Scientist: How does an antibody grip a small, acidic protein whose helices mix greasy side chains with carboxylates? Covering the greasy parts risks stripping water from the charges beside them. The target is acyl carrier protein from the Bacillus cereus group.

Its sequence is: MMMGYNPMEVRKRTLEIIAELTEQEVENLDETSTLTDLGVDSLMALEIAVHLEREFDIFLSEEDLANIETIDDILDIYKGID

The starting antibody Fv, numbered sequentially along each chain, is: VH: EVQLVESGGGLVQPGGSLRLSCAASGFTFSDYLMTWVRQAPGKGLEWVSYISADQGNTYYADSVKGRFTISRDNSKNTLYLQMNSLRAEDTAVYYCARYNISRFDKFDAVWGQGTLVTVSS VL: DIQMTQSPSSLSASVGDRVTITCQASQDIIYLLNWYQQKPGKAPKLLIYDATKLQTGVPSRFSGSGSGTDFTFTISSLQPEDIATYYCQQINSRSITFGQGTKVEIK

Folding the sequences together gives this model.
């Protein structure tokens, strides 16, 4: 559940975190790529999940994490919570 | 029983090279992020490098970047550290460690007993 | 890299004393911080993970608190077997850095 944020803000922050963790420029990330193709490993995935929980109150269940491959999958969790 | 056994340490001259191995048993090696951590005599723990399980991503401390290479051979359940252009300050006990990183399971870290590298003329 | 600064570098305390060690991160690491105990000649042993969670088999006199950049490790009643060097470790980045360690002795 987003706490006053829109999907574009969640997307932007997720890309910024990925860019920092992978040492890439945000502008160069293909936001349609899988997290794996963006270079995200399990340590980075943990960090992303913790940041999103803290900033947006997004709780990623074990089932959610198993099914996440792209940034859009994260955004869909918001929509699926309804 | 989960075990990590380091080998390949020894005495080497400055500028020399050495390859460390870490033999893993008792778990599915290919599922885990693996690290090297070193400790100079009488000093604290210093992270050296890690290699991820699912991406093969490698990262290095600034002090070793460009000189050391971490790698893994999942078919042999073995982690490696290739150390080139060795310096006296690389003298340390080198530990390998396995991390269990999961938001839903307990974090856990399993360490080997270490192998000593001495860089001296 | 994220720098981890421990205080104090060493301390001496009596059996039964409360011991407190602090760790400060150079940037926000949320709660992704571990505490280790290391005795001479041995590999480090994980005591606390995720800042506050006690590892299985670790005595309850050990505890951790904090989030963000400031973290505290406490031994509520120091025992003779707690003589060791203690390290914090962050895992909130692609580098996995340790504090410089705190040596704990019985006076």
């Amino acid at each position: 559940m987003m706490m006053g944020y829109n999907p574009m803000e969640v997307r932007k922050r997720t890309l910024e975190i990925i860019a920092e963790l992978t040492e890439q420029e945000v502008e160069n990330l293909d936001e349609t790529s899988t997290l794996t193709d963006l270079g995200v490993d399990s340590l980075m995935a943990l960090e992303i999940a913790v940041h999103l929980e803290r900033e947006f109150d997004i709780f990623l269940s074990e089932e959610d994490l198993a099914n996440i491959e792209t940034i859009d999958d994260i955004l869909d969790i918001y929509k699926g919570i309804d | 029983e989960v075990q990590l056994v380091e080998s390949g340490g020894g005495l080497v001259q400055p500028g020399g090279s050495l390859r460390l191995s870490c033999a893993a048993s008792g778990f599915t090696f290919s599922d885990y992020l693996m690290t090297w951590v070193r400790q100079a005599p009488g000093k604290g723990l210093e992270w050296v490098s890690y290699i991820s399980a699912d991406q093969g991503n490698t990262y290095y401390a600034d002090s070793v970047k460009g000189r050391f290479t971490i790698s893994r051979d999942n078919s042999k359940n073995t982690l490696y550290l290739q150390m080139n252009s060795l310096r006296a300050e690389d003298t340390a006990v080198y530990y390998c460690a396995r991390y269990n990183i999961s938001r839903f399971d307990k974090f856990d870290a399993v360490w080997g007993q270490g192998t000593l590298v001495t860089v001296s003329s | 890299d994220i720098q981890m600064t421990q205080s104090p570098s060493s301390l001496s305390a009596s059996v039964g004393d409360r011991v407190t060690i602090t760790c400060q991160a150079s940037q926000d690491i949320i709660y992704l911080l571990n505490w280790y105990q290391q005795k001479p000649g041995k590999a480090p042993k994980l005591l606390i993970y995720d800042a506050t969670k006690l590892q299985t088999g670790v005595p309850s006199r050990f505890s951790g608190s904090g989030s963000g950049t400031d973290f505290t490790f406490t031994i509520s009643s120091l025992q003779p077997e707690d003589i060791a060097t203690y390290y914090c470790q962050q895992i909130n980045s692609r580098s996995i850095t340790f504090g410089q360690g705190t040596k704990v002795e019985i006076k």

Colleague: Every structure and binding outcome here comes from computation, and none is measured. The starting design is our template, and the model cannot place it confidently on the target.

Scientist: How does light Tyr31Lys, in CDR-L1, look for binding?

Colleague: Poor; predicted binding deteriorates, so the template stays. A positive charge might seem to suit an acidic target, but neither version docks convincingly, so contacts cannot explain the result.

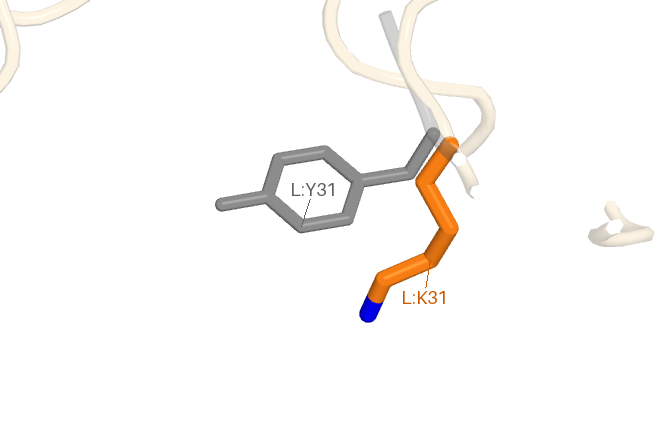
Light Tyr31Lys, with the old binder laid onto the new pose and no target residue close enough to draw; close-ups show old side chains gray, new ones orange and target residues blue. Here and below, any dashes link polar atoms that lie close in one sampled model; the text follows the consensus of the predictions, so the two can differ.

Scientist: Which way does heavy Ser102Asn, in CDR-H3, shift affinity?

Colleague: Upward; predicted affinity rises, and this candidate becomes the template. A credible pose emerges, with heavy Asn102 just grazing target Leu65. So faint a contact hardly explains the gain, though the amide may help settle the loop.

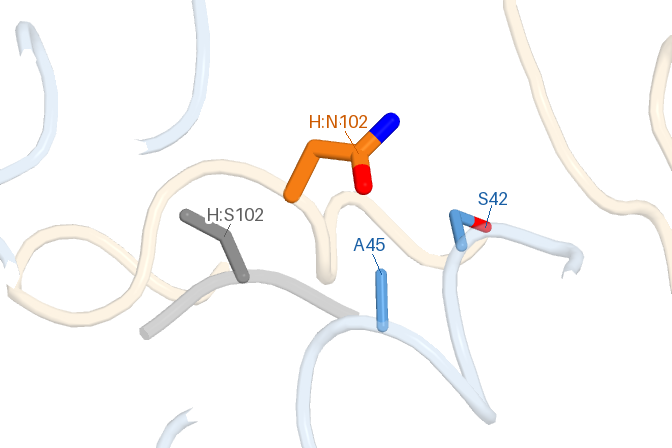
Heavy Ser102Asn, shown with target Ser42 and Ala45.

Scientist: Should light Ser93Leu, in CDR-L3, bind worse than this template?

Colleague: Yes, it is predicted to bind worse and is set aside. The serine nestles against target Leu43 and Met44 while its backbone hydrogen-bonds to target Glu47. With leucine the pose becomes uncertain, perhaps because this greasy spot has little spare room.

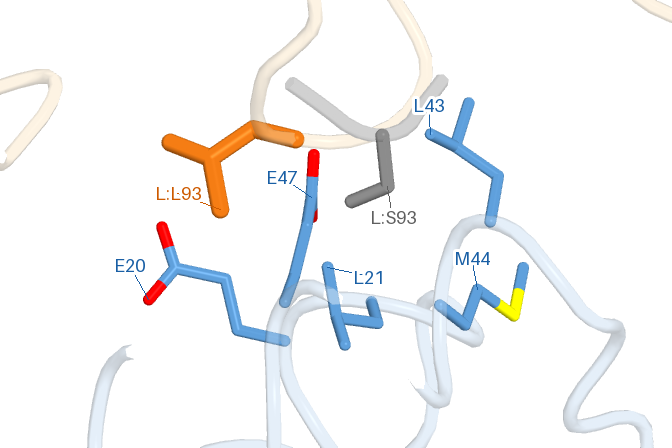
Light Ser93Leu, shown with target Glu20, Leu21, Leu43, Met44 and Glu47.

Scientist: Are light Tyr31Arg and light Arg94Trp together favourable or unfavourable?

Colleague: Strongly unfavourable in the prediction, so we keep the template. There, light Tyr31 rests on target Val50 and hydrogen-bonds to Glu53. Light Arg94, in CDR-L3, forms a salt bridge with target Glu23, bonds to the backbone of Glu20 and lies against Leu21. The candidate has no reliable pose. Tryptophan cannot replace that charge pairing, but either change could be responsible.

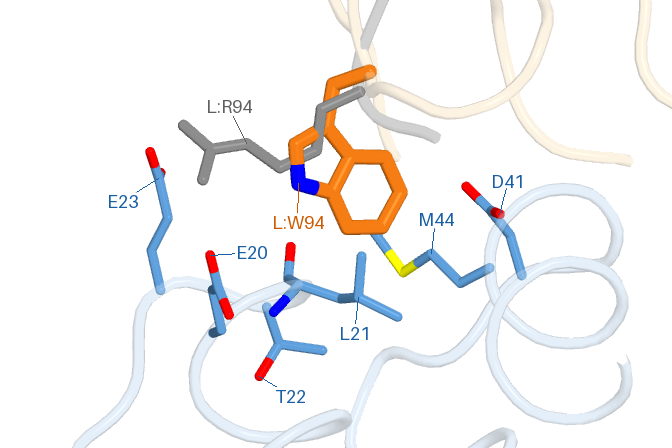
Light Arg94Trp, with the variant laid onto the earlier pose beside target Glu20, Leu21, Glu23 and Met44.

Scientist: What is the outlook for heavy Asn57Arg, in CDR-H2?

Colleague: Poor; modelled binding weakens, and the asparagine stays. It hydrogen-bonds to target Asp41 and the backbone of Gly39, whereas the arginine version finds no convincing placement. A short amide probably fits this target loop better than a long cation.

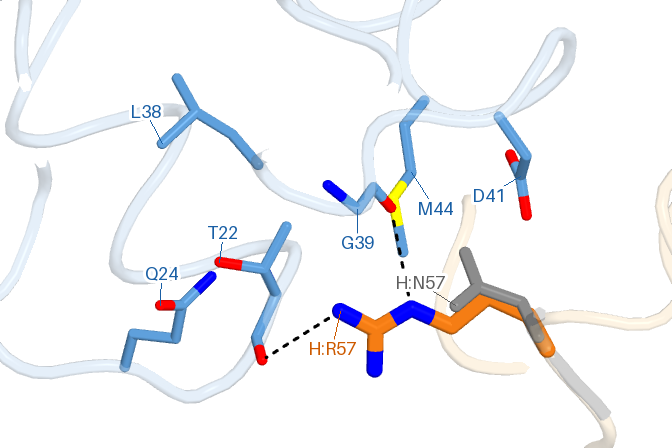
Heavy Asn57Arg, shown with target Leu38, Gly39, Asp41 and Met44.

Scientist: Where does affinity go with heavy Ile101Asn plus light Ile30Asn?

Colleague: Downward; it likely drops, and the template holds. Heavy Ile101, in CDR-H3, covers target Leu43 and Leu46, while light Ile30, in CDR-L1, lies against target Val50, His51 and Arg54. With both turned into amides, the docking is doubtful. Lost hydrophobic contact is a plausible cause, though the two effects cannot be separated.

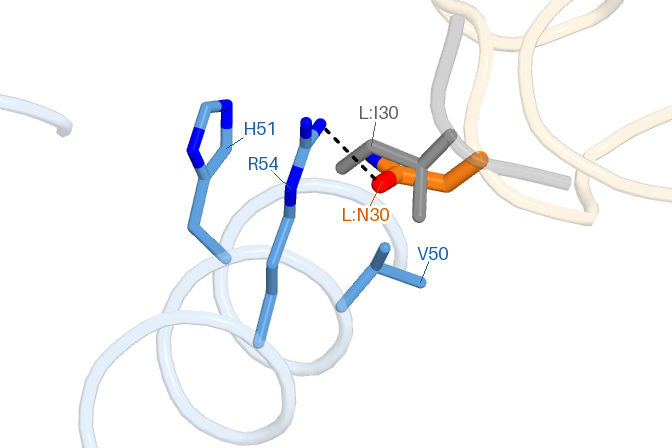
Light Ile30Asn, shown with target Val50, His51 and Arg54.

Scientist: Would you expect heavy Leu33Ser with heavy Asp105Tyr to bind worse than the template?

Colleague: Yes, far worse by prediction, so neither is kept. Heavy Leu33, in CDR-H1, only brushes target Asp41, Ser42 and Leu43. Heavy Asp105, in CDR-H3, sits near the like charge of target Glu62. Removing that repulsion sounds helpful, yet the pose is no longer trustworthy. These contacts do not explain the loss; either residue may support loop shape.

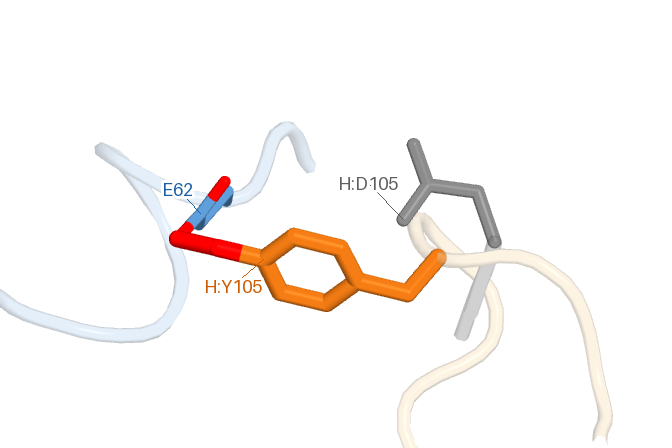
Heavy Asp105Tyr, shown with target Glu62.

Scientist: Do heavy Arg103Lys, light Ile91Val and light Ser93Thr together favour binding?

Colleague: No, they are computed to be very unfavourable, and the template stands. Heavy Arg103, in CDR-H3, has no persistent target partner, and light Ile91, in CDR-L3, skims target Leu43 and Leu46. Light Ser93 sits against target Leu43, Met44 and Glu47, where threonine's extra methyl might crowd it. Each change is conservative, yet the model loses confidence in the pose, and none can be singled out.

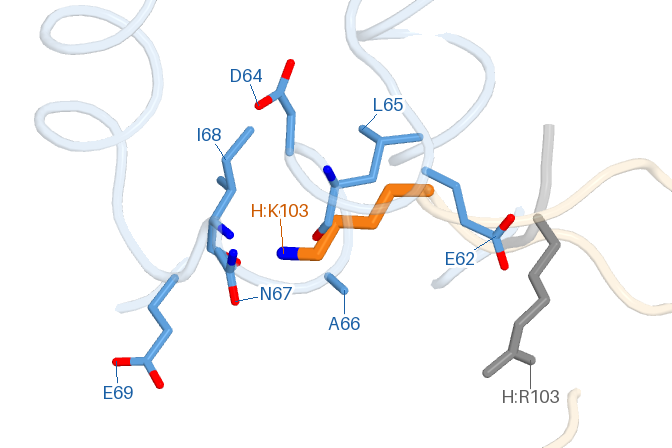
Heavy Arg103Lys, with the variant laid onto the earlier pose beside target Glu62, Asp64, Leu65 and Glu69.

Scientist: How do light Ile29Val, Ile30Pro and Asn92Asp look as a set?

Colleague: Promising; predicted binding improves, and all three enter the template. The pose shifts. In CDR-L1, light Val29 gains a backbone hydrogen bond to target Arg54, and Pro30 rests on target Glu47, leaving the isoleucine's patch around Val50. In CDR-L3, light Asp92 puts a like charge near target Glu47, which the asparagine simply touched.

Across the interface, heavy Asp54 gains hydrogen bonds to target Ser42. Heavy Tyr50 loses its bond to target Asp41, heavy Asn57 its bond to Gly39, and heavy Tyr59 its packing on Met44. The benefit may come from this overall reseating, so no single change gets the credit.

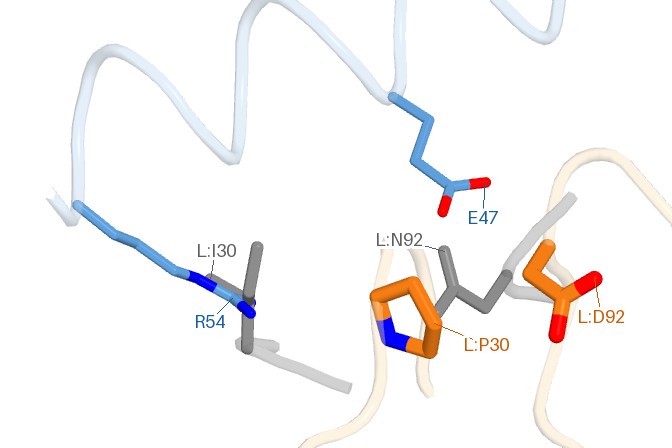
Light Ile30Pro and Asn92Asp, with the old binder laid onto the new pose beside target Glu47 and Arg54.

Scientist: In which direction do heavy Gln55Phe and Phe104Tyr move affinity?

Colleague: Upward; affinity is expected to rise, and both are carried forward. In CDR-H2, heavy position 55 trades a hydrogen bond to the backbone of target Val40 for ring packing on Thr36 and Asp41. In CDR-H3, heavy Tyr104 keeps the phenylalanine's contacts with target Leu46, Ser61, Glu62 and Leu65, and adds a hydrogen bond to the backbone of Leu60. Its hydroxyl seems to find a partner without costing any packing, though either change could drive the gain.

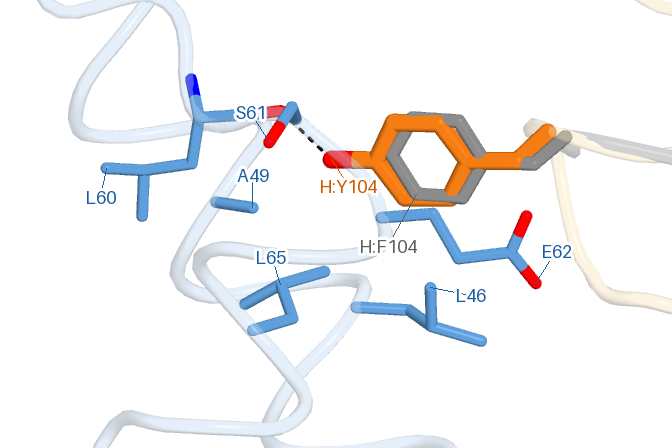
Heavy Phe104Tyr, shown with target Leu46, Leu60, Ser61, Glu62 and Leu65.

Scientist: Should heavy Tyr50Thr with light Ser93Ile fall below the template?

Colleague: Yes, far below in predicted binding, so both are dropped. Heavy position 50, in CDR-H2, loses its faint touch on target Leu43. In the current pose, light Ser93 hydrogen-bonds to target Glu47 through both backbone and side chain; isoleucine reaches target Leu21 but keeps only the backbone bond. Light Tyr31 gains a backbone bond to target Arg54 but leaves Leu43, and heavy Asp54 and Phe55 lose some packing. The missing hydroxyl at light 93 is a reasonable suspect, but it is not isolated here.

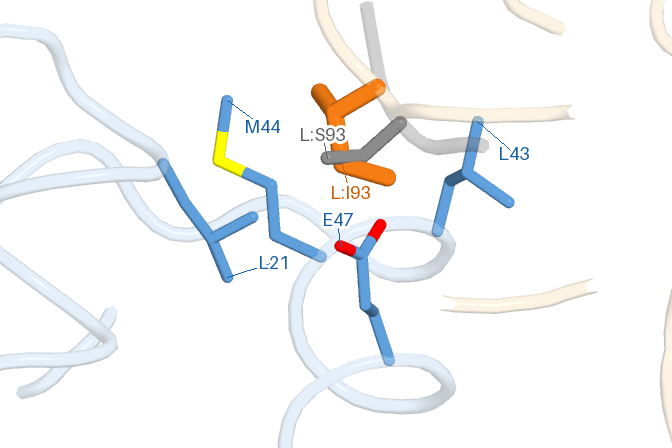
Light Ser93Ile, shown with target Leu21, Leu43, Met44 and Glu47.

Scientist: Is heavy Ile101Val with light Leu33Phe favourable or unfavourable?

Colleague: Favourable in the model, and this candidate becomes the template. Valine keeps the isoleucine's hydrophobic contact with target Leu43, while light position 33, in CDR-L1, has no lasting target contact either way. Light Ser93 now also packs against target Glu47, and heavy Tyr104 slips off Leu65. These small shifts leave the gain largely unexplained.

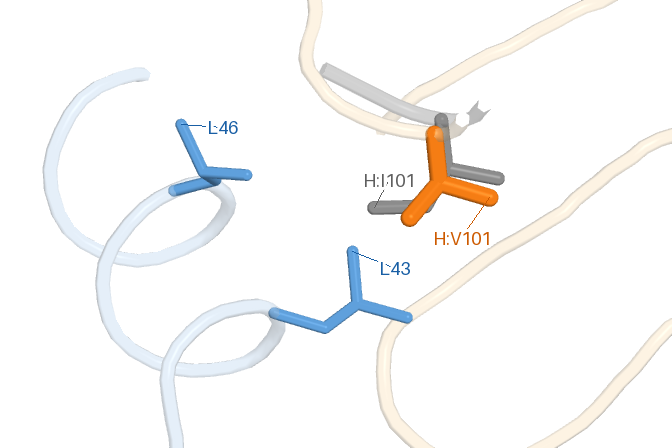
Heavy Ile101Val, shown with target Leu43 and Leu46.

Scientist: How does the combination of heavy Asp54Met, Tyr59Asp and Arg103Trp look?

Colleague: Very poor; predicted binding deteriorates sharply, and the template remains. Heavy Asp54, in CDR-H2, hydrogen-bonds to the side chain and backbone of target Ser42. Heavy Arg103 now lies over target Val50 and forms a salt bridge with Glu53. Their replacements cannot reproduce that polar pairing. Heavy Tyr59, in CDR-H2, only grazes target Asp41 and Met44, but aspartate could bring repulsion there. No dependable pose survives, and any of the three may contribute.

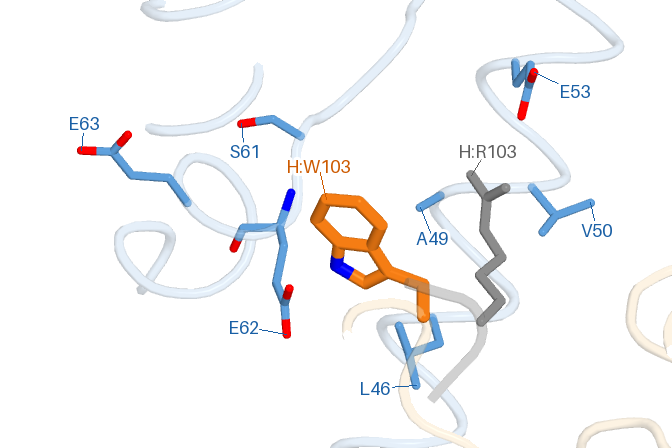
Heavy Arg103Trp, with the variant laid onto the earlier pose beside target Leu46, Val50, Glu53 and Glu62.

Scientist: Which way does light Thr52Asp, in CDR-L2, shift affinity?

Colleague: Neither way; predicted affinity is about the same, so the template keeps its threonine. Neither residue steadily touches the target, which probably makes the added charge tolerable. Heavy Tyr104 regains target Leu65 without evident benefit.

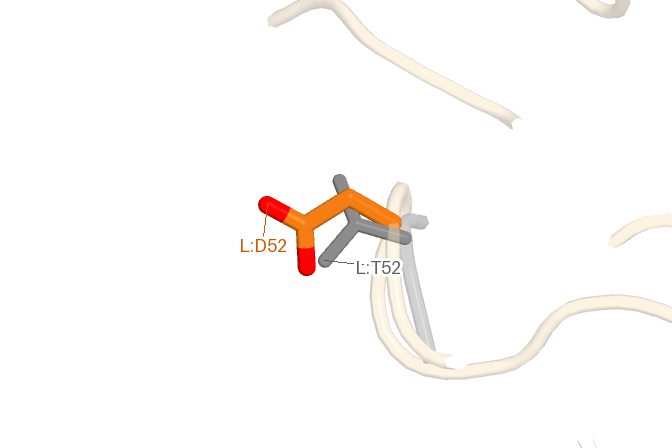
Light Thr52Asp, with no target residue close enough to draw.

Scientist: Should light Ser93Trp bind worse than the template?

Colleague: Yes, it is predicted to bind much worse and is not kept. Tryptophan reaches target Leu21 and retains Leu43, Met44 and the backbone bond to Glu47, but loses the serine's side-chain bond and packing there. Neighbouring light Arg94 lets go of target Leu21 and the Glu20 backbone. New heavy-chain packing, Arg103 on target Leu46 and Tyr104 on Leu65, does not compensate. Every larger residue tried at light 93, alone or in combination, accompanies a predicted loss, which suggests a tight space suited to serine.

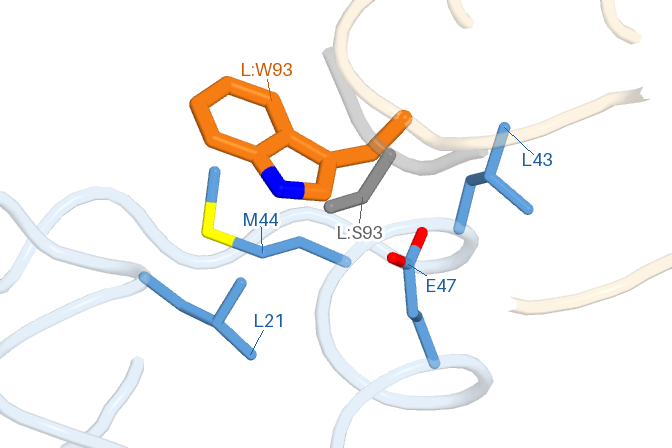
Light Ser93Trp, shown with target Leu21, Leu43, Met44 and Glu47.

Scientist: Which design is best overall?

Colleague: The one carrying heavy Gln55Phe, Ile101Val, Ser102Asn and Phe104Tyr with light Ile29Val, Ile30Pro, Leu33Phe and Asn92Asp. It is predicted to bind far better than the start, with a confidently modelled interface.

Its sequence is: VH: EVQLVESGGGLVQPGGSLRLSCAASGFTFSDYLMTWVRQAPGKGLEWVSYISADFGNTYYADSVKGRFTISRDNSKNTLYLQMNSLRAEDTAVYYCARYNVNRYDKFDAVWGQGTLVTVSS VL: DIQMTQSPSSLSASVGDRVTITCQASQDVPYLFNWYQQKPGKAPKLLIYDATKLQTGVPSRFSGSGSGTDFTFTISSLQPEDIATYYCQQIDSRSITFGQGTKVEIK

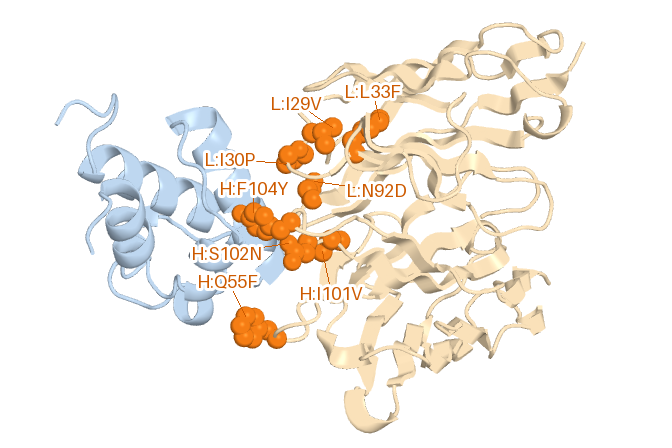
The whole final complex, with the target pale blue, the binder pale orange and side chains that differ from the start as orange spheres.

Scientist: So what does this target want from a binder?

Colleague: The predictions favour hydrophobic cover bordered by well-fitted polar partners. Target Leu43, Leu46 and Val50 take the ring of light Tyr31, helped by compact, nonpolar heavy Val101 on Leu43. Aromatics also suit heavy 55, over target Thr36 and Asp41, and heavy 104, where tyrosine covers Leu46 and bonds to the Leu60 backbone.

Short polar side chains supply hydrogen bonds: heavy Asp54 to target Ser42, heavy Asn57 to Asp41, heavy Asn102 to Glu62 and light Ser93 to Glu47. Arginines at heavy 103 and light 94 pair with target Glu53 and Glu20, respectively. Light Val29 and Pro30 seat CDR-L1 against target Arg54 and Glu47.

The predictions argue against enlarging light 93 or placing cations at light 31 or heavy 57 simply because the target is acidic. More tentatively, since those changes come in groups, they discourage making the hydrophobic contacts polar or swapping the salt-bridging arginines for tryptophan. Like charges need not always be removed: light Asp92 and heavy Asp105 both remain near target glutamates in the design with the best predicted binding.